Target, a DUF2087 domain-containing protein from an unclassified Chloroflexota bacterium (possibly one domain of it): MARLAPTPEEAKTLRSYLVDGRLTTIPAHEKKRRIVLRFLLERVFTEDRDYPEKEVNQRLALFHPDVASLRRYLVDGGHADREGGTYRRRGFRPEAPPTGT

Starting binder, a nanobody: EVQLVESGGGLVQPGGSLRLSCAASGRTFSIGVMGWFRQAPGQEREFVALITRRGGKTDYSDSAKGRFTISRDNAKNTVYLQMNSLKPEDTGVYFCAALTVGDDYKIYWGQGTQVTVSS

Predicted structure:
């Protein structure tokens, strides 16, 4: 599922914001926030399809209670597109489907 | 690779209590956070409570604080939700959730157990 492993520095950032996989705070610093948002994007939008907002909310809630801010950051940061009540991961082009589903 | 099975739901009068259980099986060694969500008819699934594996840190929704207690038994890979002072607004399907840690950080959901608080 994960398309790219994080760099060592990205992994360090993720470890500093995650306890048992749960986000302790949303990073204020944009560079660190982008790392966290990409991590969330890959775990919430696991398929190349539209997701209703309720599905996005229930998945994000495991990572942090402020799902509304996370949804806004994902859209504002260019990670996902919102249309009406649905969300779609931006740039979910598989690198090619040589590894199956 | 992780399966979650909820139990303990049922019909209860306002002011009553229920204890929900969720047993995890499969590759349970990688489970970190476990928690409970609920969904009333026609509404979004909403967060109720969660508990971390390490340190047992808990977090609760505003509606759950003071009435619900989450706990876990890591040896049994089971999470519990003690629900006291139940209100009709607590009616819904309660879902167990688990987040695996390490490389994949994958979310697993149970099938849900119905809780009905009827006056």
């Amino acid at each position: 599922m994960a398309r790219l492993a994080p760099t060592p520095e990205e992994a360090k950032t993720l470890r500093s914001y995650l306890v048992d996989g749960r986000l302790t705070t949303i990073p204020a610093h944009e560079k660190k926030r982008r790392i966290v948002l990409r991590f969330l994007l890959e775990r919430v939008f696991t398929e190349d399809r539209d997701y209703p907002e309720k599905e996005v909310n229930q998945r994000l809630a495991l990572f942090h209670p402020d799902v509304a801010s996370l949804r806004r950051y994902l859209v504002d940061g260019g990670h996902a597109d919102r249309e009406g009540g649905t969300y779609r991961r931006r740039g979910f082009r598989p690198e090619a489907p040589p590894t199956g589903t | 690779e992780v399966q979650l099975v909820e139990s303990g739901g049922g019909l209860v009068q306002p002011g009553g209590s229920l204890r929900l259980s969720c047993a995890a099986s499969g590759r349970t060694f990688s489970i970190g956070v476990m928690g409970w969500f609920r969904q009333a008819p026609g509404q979004e699934r909403e967060f109720v409570a969660l508990i971390t594996r390490r340190g047992g840190k808990t977090d609760y929704s505003d509606s759950a604080k003071g009435r619900f207690t989450i706990s876990r038994d890591n040896a049994k890979n089971t999470v519990y939700l003690q629900m006291n002072s139940l209100k009709p607004e607590d009616t819904g399907v309660y879902f167990c959730a688990a987040l695996t840690v390490g490389d994949d950080y994958k979310i697993y959901w149970g099938q849900g157990t119905q809780v009905t608080v009827s006056s």

The site on the target has two parts. A loop running from Leu18 to Arg22 presents an acid, Asp20, close to a base, Arg22. Beside it, helices offer hydrophobic Phe39, Leu62 and Phe63, bordered by Arg43, Gln58 and Arg59. The nanobody meets the loop mainly with CDR1 and CDR2, and the helices with CDR3 and its framework.

All structures and binding outcomes here come from prediction, and none has been measured. Residues are numbered sequentially along each chain, not by an antibody scheme. Each mutant is compared with the parent, the best design up to that point.

## Tyrosine at 33

What happens when CDR1 changes valine 33 to tyrosine? Computed binding goes down. Val33 rests against the target's Asp20 and Arg22 and shares a backbone hydrogen bond with Asp20. Tyr33 keeps Arg22 and hydrogen-bonds to the backbone of the target's Leu62, but lets go of Asp20. The binder's Phe37, Arg53 and Ala97 each lose a contact too, suggesting that the large ring shifts the whole fit.

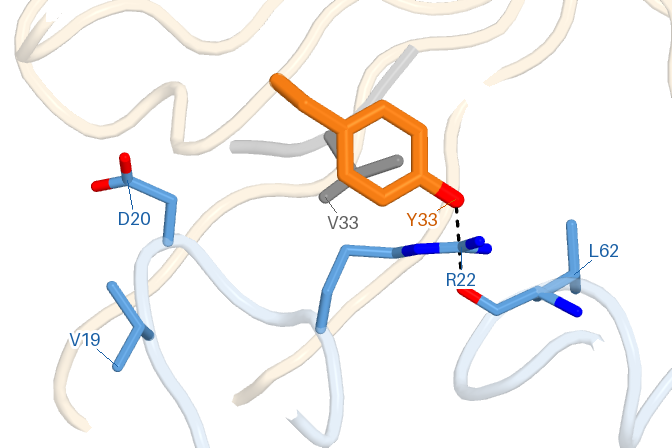
Valine 33 to tyrosine, with the old side chain in gray, the new one in orange, and the target's Asp20, Arg22 and Leu62 in blue. In every panel, a dashed line is a polar contact in that particular model; the description keeps to bonds found in a majority of the models.

## Tyrosine at 107

How does isoleucine 107 to tyrosine fare in CDR3? Predicted affinity is far lower. Ile107 lies against the target's Arg59, Leu62 and Phe63, whereas the mutant cannot be placed reliably on the target. This helical surface probably accommodates a compact aliphatic group better than a long, rigid ring with a polar tip.

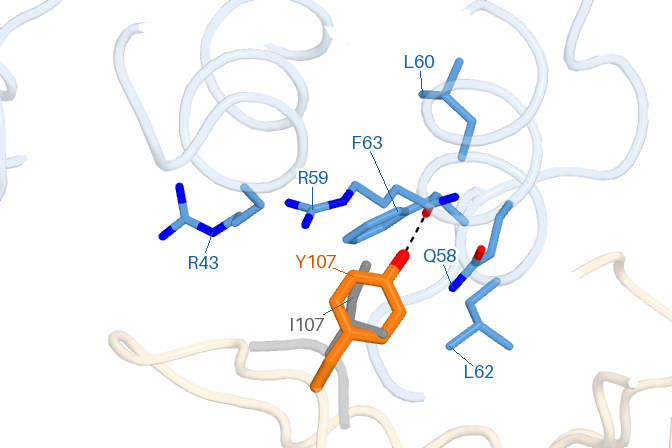
Isoleucine 107 to tyrosine, near the target's Arg59, Leu62 and Phe63.

## Charges at 50 and 99

What comes of pairing leucine 50 to glutamate with leucine 99 to lysine? The mutant is predicted to bind much more weakly. In the parent, Leu50 in CDR2 leans on the target's Arg22, and Leu99 in CDR3 covers Gly21 and Phe63. No convincing complex emerges after the edits. Burying charge where a leucine sits is a plausible cost, but either edit could be responsible.

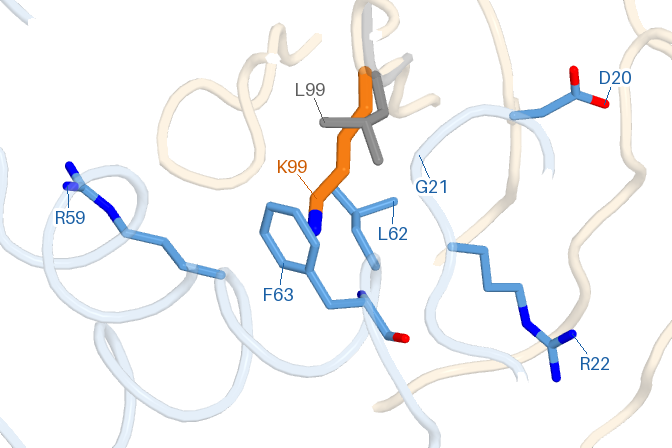
Leucine 99 to lysine, laid onto the parent's pose beside the target's Gly21, Leu62 and Phe63.

## Phenylalanine at 105

What does tyrosine 105 to phenylalanine do in CDR3? It lowers predicted affinity. Tyr105 spans both parts of the site, touching the target's Leu18 and Gly21 in the loop and Phe39 and Arg43 on the helical side. Without the hydroxyl, Phe105 retains only the helical pair, so the shorter side chain seems to lack the necessary reach.

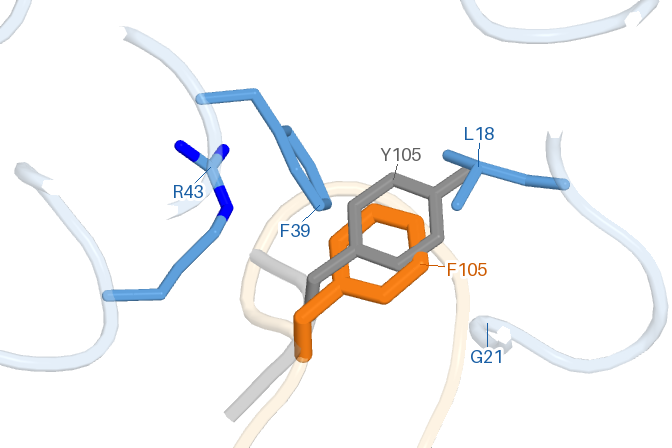
Tyrosine 105 to phenylalanine, with the target's Leu18, Gly21, Phe39 and Arg43.

## Threonine at 33

And valine 33 to threonine? Computed binding goes down sharply. Val33's contacts with the target's Asp20 and Arg22 give way to an uncertain binding arrangement. Threonine has nearly the shape of valine, with a hydroxyl in place of one methyl. Taken with the tyrosine result, this suggests that the position favors something both small and nonpolar.

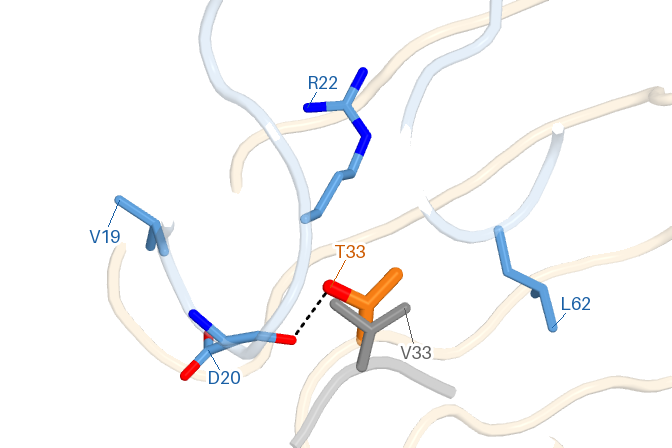
Valine 33 to threonine, beside the target's Asp20 and Arg22.

## Tyrosine at 50, glutamate at 59

How does the binder respond to leucine 50 to tyrosine together with aspartate 59 to glutamate? Its predicted affinity is much lower. Both CDR2 residues engage the target's Arg22 in the parent, Leu50 by packing and Asp59 through a salt bridge. The mutant has no dependable pose. Glutamate preserves the charge, making crowding by tyrosine the likelier explanation, though the edits are not separated.

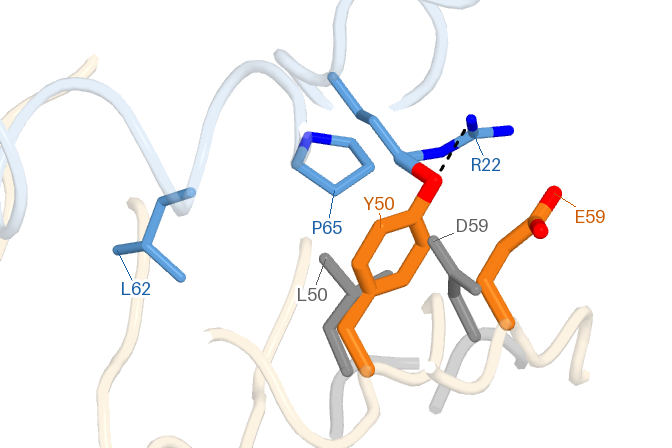
Leucine 50 to tyrosine and aspartate 59 to glutamate, with the target's Arg22, Leu62 and Pro65.

## Phenylalanine at 53

What is the effect of arginine 53 to phenylalanine in CDR2? Computed binding is essentially unchanged. Arg53 hydrogen-bonds to the target's Asp20 through the backbone, while Phe53 only grazes it, and the binder's Val33 loses its backbone bond to Asp20 as well. Neither bond appears essential, nor does the positive charge. The parent stays.

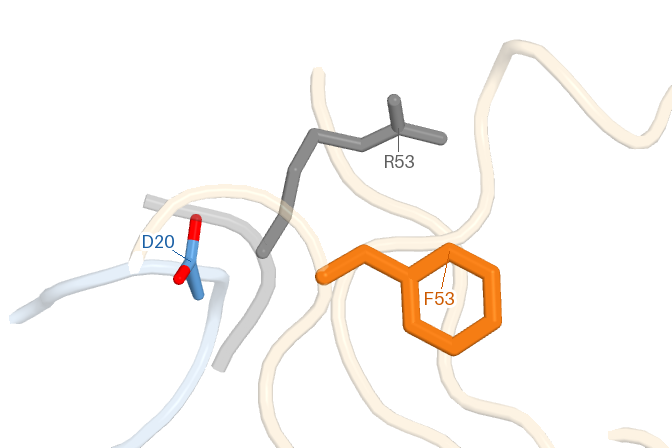
Arginine 53 to phenylalanine, next to the target's Asp20.

## Lysines at 53 and 104

What follows from arginine 53 to lysine plus aspartate 104 to lysine? Predicted affinity stays about level, and neither edit is kept. Lys53 preserves the backbone hydrogen bond to the target's Asp20. In CDR3, Asp104 only brushes the target's Arg43, and Lys104 finds no lasting partner, which may explain why reversing the charge matters so little. The binder's Trp109 also slips off the target's Gln58.

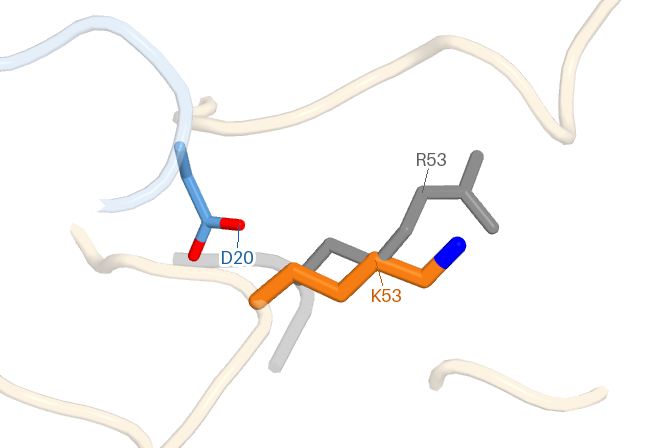
Arginine 53 to lysine, next to the target's Asp20.

## Histidine at 32

Where does glycine 32 to histidine in CDR1 lead? The mutant is predicted to bind more tightly and becomes the parent. Gly32 hardly reaches the target's Asp20, but His32 lies against it and forms a hydrogen bond, a natural pairing of imidazole and carboxylate.

The surroundings adjust as well. The binder's Thr52 gains a hydrogen bond to Asp20, Leu99 reaches the target's Leu62, and Asp104 forms a salt bridge with Arg43, while Val33 and Val101 release Asp20. The benefit likely comes from holding that acid with polar side chains.

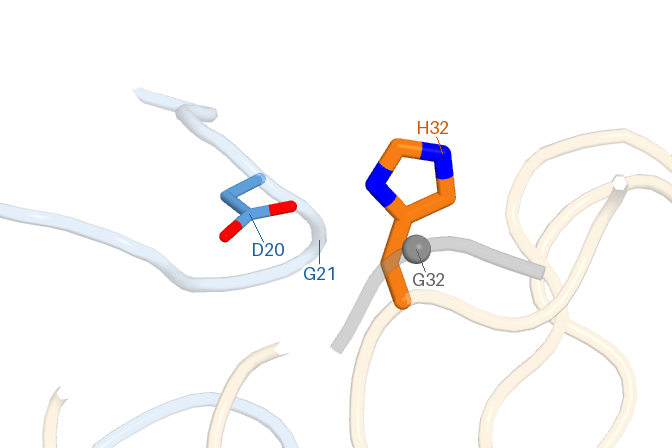
Glycine 32 to histidine, with the target's Asp20 and Gly21.

## Lysine at 32

What about histidine 32 to lysine? Predicted affinity is lower. Although its charge complements the target's Asp20, Lys32 makes only glancing contact, giving up both the hydrogen bond and the packing of His32. A well-placed ring seems to be worth more here than a charge on a flexible chain.

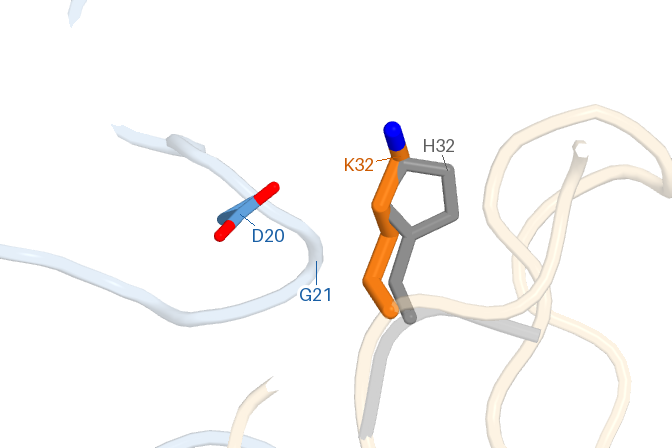
Histidine 32 to lysine, with the target's Asp20 and Gly21.

## Glutamate at 97

What does the binder make of alanine 97 to glutamate, at the base of CDR3? Computed binding goes down steeply. Ala97 sets its methyl against the target's Leu62, and with Glu97 the complex is no longer modelled with confidence. A larger, charged group probably finds neither room nor a partner against that leucine.

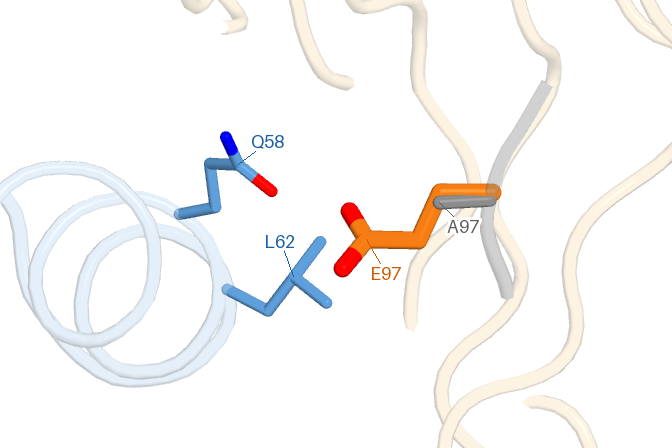
Alanine 97 to glutamate, laid onto the parent's pose near the target's Gln58 and Leu62.

## Glutamate at 52, histidine at 99

How do threonine 52 to glutamate and leucine 99 to histidine work together? The mutant is predicted to bind far more weakly. Glu52 in CDR2 gains a salt bridge and packing with the target's Arg22, but replaces Thr52's hydrogen bond to Asp20 with a close approach of like charges. His99 keeps Leu99's contacts with the target's Gly21, Leu62 and Phe63 and adds a hydrogen bond to the Gly21 backbone. Repulsion from Asp20, a polar ring on a hydrophobic patch, or both may outweigh the new bonds.

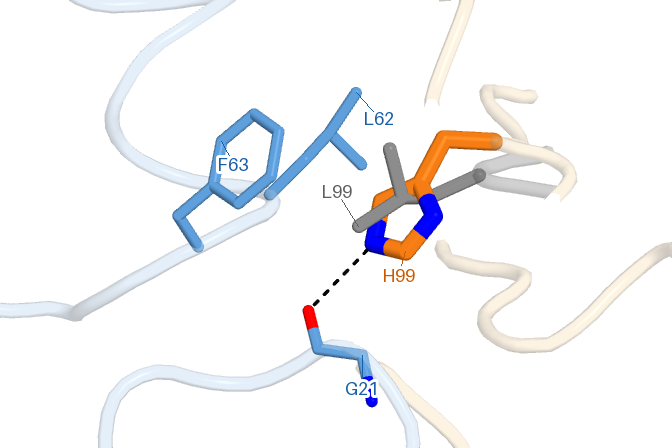
Leucine 99 to histidine, against the target's Gly21, Leu62 and Phe63.

## Leucine at 55

What results from glycine 55 to leucine in CDR2? Computed binding goes up, and the edit is carried forward. Both residues make a backbone hydrogen bond to the target's Asp20, so the contacts do not explain the gain. Leucine may restrict a flexible loop, but that is conjecture.

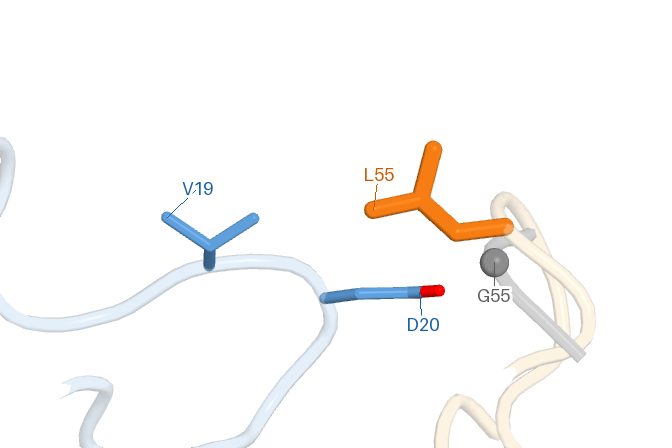
Glycine 55 to leucine, near the target's Val19 and Asp20.

## Proline at 54

How does arginine 54 to proline play out in the same loop? The prediction is for weaker binding. Arg54 presses against the target's Asp20 and holds it with a backbone hydrogen bond, while Pro54 scarcely meets it. Proline lacks an amide hydrogen and constrains the backbone, either of which could disturb this grip. Leu55 gains contact with Asp20, but His32 loses its hydrogen bond there, and Val33 and Leu99 come off the target's Gly21.

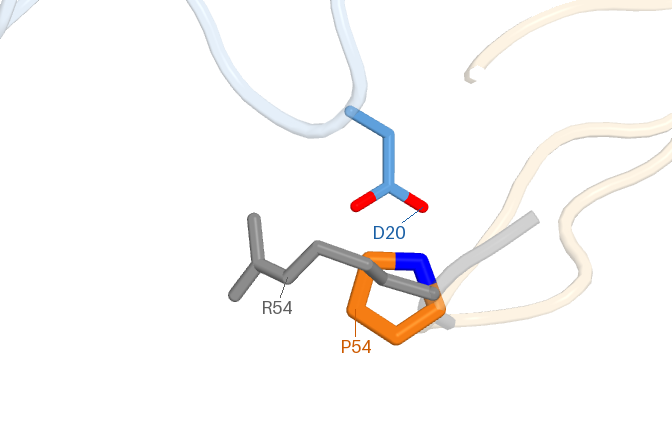
Arginine 54 to proline, beside the target's Asp20.

## Glycine at 99

What happens with leucine 99 to glycine? Predicted affinity is drastically lower. Leu99 bridges the target's Gly21, Leu62 and Phe63, and without it no credible pose is found. Glycine presumably leaves that hydrophobic patch uncovered and loosens CDR3. Unlike the earlier paired edits, this mutant shows that position 99 matters on its own.

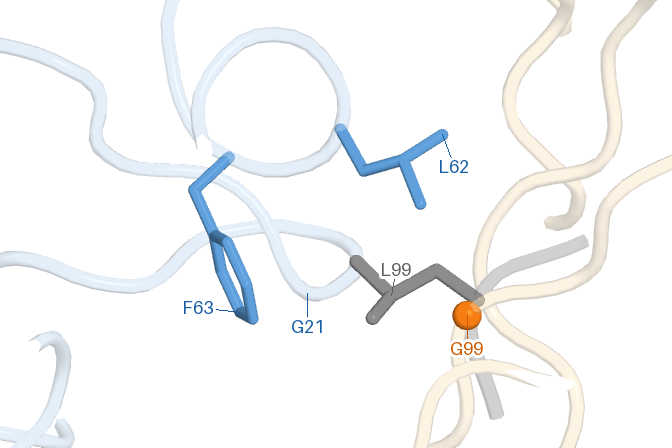
Leucine 99 to glycine, with the target's Gly21, Leu62 and Phe63.

## Glutamate at 59, tryptophan at 105

What does aspartate 59 to glutamate do alongside tyrosine 105 to tryptophan? Predicted affinity is higher, and both edits join the parent. Glu59 maintains the salt bridge to the target's Arg22 and extends to Pro65. Trp105 keeps the contacts Tyr105 has in this parent, with the target's Gly21, Phe39, Arg43 and Phe63, and adds Leu18. The binder's Asp104 loses its salt bridge to Arg43.

Both side chains cover more surface, so neither can take sole credit. Glu59's presence here also points toward Tyr50 as the trouble in their earlier pairing.

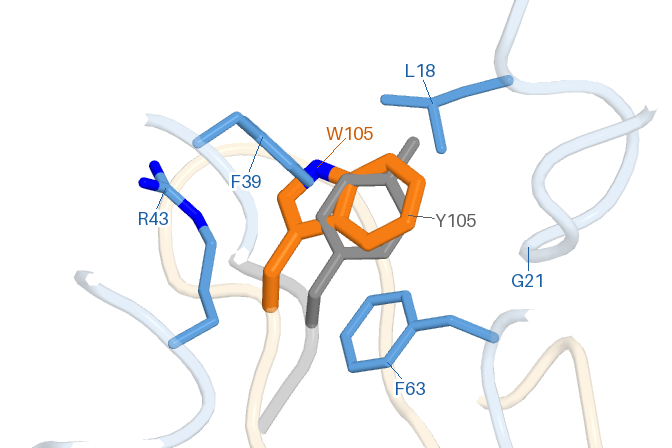
Tyrosine 105 to tryptophan, among the target's Leu18, Gly21, Phe39, Arg43 and Phe63.

## Glycine at 32, glutamate at 104

What comes of histidine 32 to glycine combined with aspartate 104 to glutamate? Computed binding goes down a long way. Gly32 gives up the histidine's hydrogen bond and packing with the target's Asp20, and Thr52 loses its bond to that acid too. Val33 leaves the target's Gly21, and Phe37 leaves Ala61. Glu104 merely skims Arg43, where Asp104 has no stable contact. The changes point mainly to position 32, though this pair alone cannot establish that.

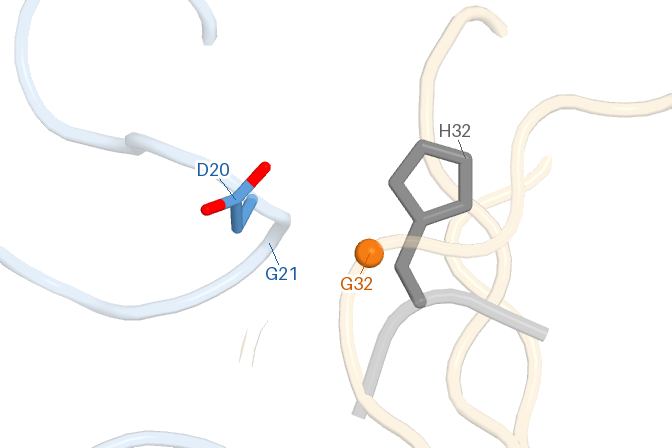
Histidine 32 to glycine, with the target's Asp20 and Gly21.

## Glutamate at 104

What does aspartate 104 to glutamate do by itself? Predicted affinity hardly moves, and the parent stays. Neither acid holds a persistent contact with the target. This implicates the removal of His32 in the previous mutant's large drop.

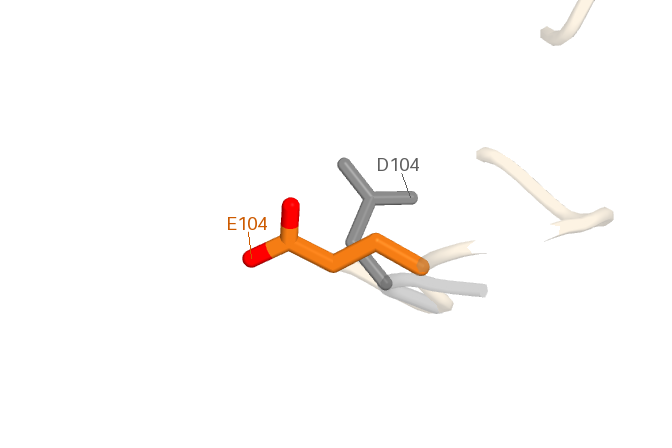
Aspartate 104 to glutamate, with no target residue close enough to be drawn.

## The best design and what the target favors

The best design carries glycine 32 to histidine, glycine 55 to leucine, aspartate 59 to glutamate and tyrosine 105 to tryptophan. It is predicted to bind far more tightly than the starting nanobody, with a confidently modelled interface.

Its sequence: EVQLVESGGGLVQPGGSLRLSCAASGRTFSIHVMGWFRQAPGQEREFVALITRRLGKTEYSDSAKGRFTISRDNAKNTVYLQMNSLKPEDTGVYFCAALTVGDDWKIYWGQGTQVTVSS

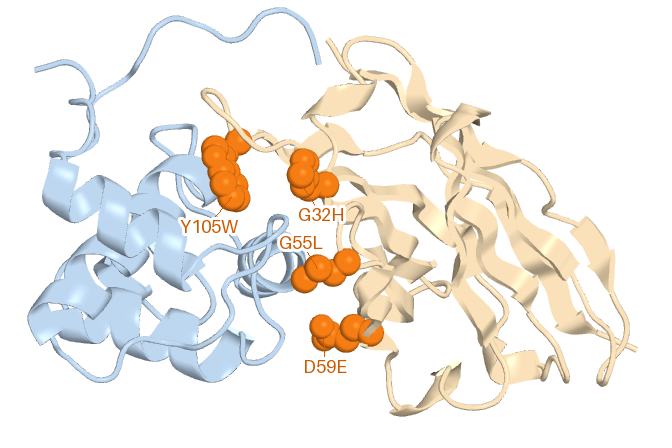
The final complex, with the target in pale blue, the binder in pale orange, and side chains that differ from the start as orange spheres.

At the target's loop, the predictions favor surrounding Asp20 with hydrogen bonds, from the binder's His32 and Thr52 and the backbone at 54 and 55. Leucine is preferred to glycine at 55, for unclear reasons. The target's Arg22 is served by an acid at binder position 59 and by the nonpolar Val33 and Leu50.

On the helical side, they favor closely fitted hydrophobic groups: small Ala97 against the target's Leu62, aliphatic Leu99 and Ile107 alongside, and a large aromatic at 105 reaching from Phe39 to the loop. Framework residues Phe37, Glu44, Arg45 and Trp109 complete the interface. Positions 53 and 104 appear tolerant.

The predictions disfavor glycine or lysine at 32, tyrosine or threonine at 33, proline at 54, glutamate at 97, glycine at 99, phenylalanine at 105 and tyrosine at 107. With less certainty, because these edits come in pairs, they also argue against an acid at 52 beside the target's Asp20, bulk or charge at 50, and polar side chains at 99.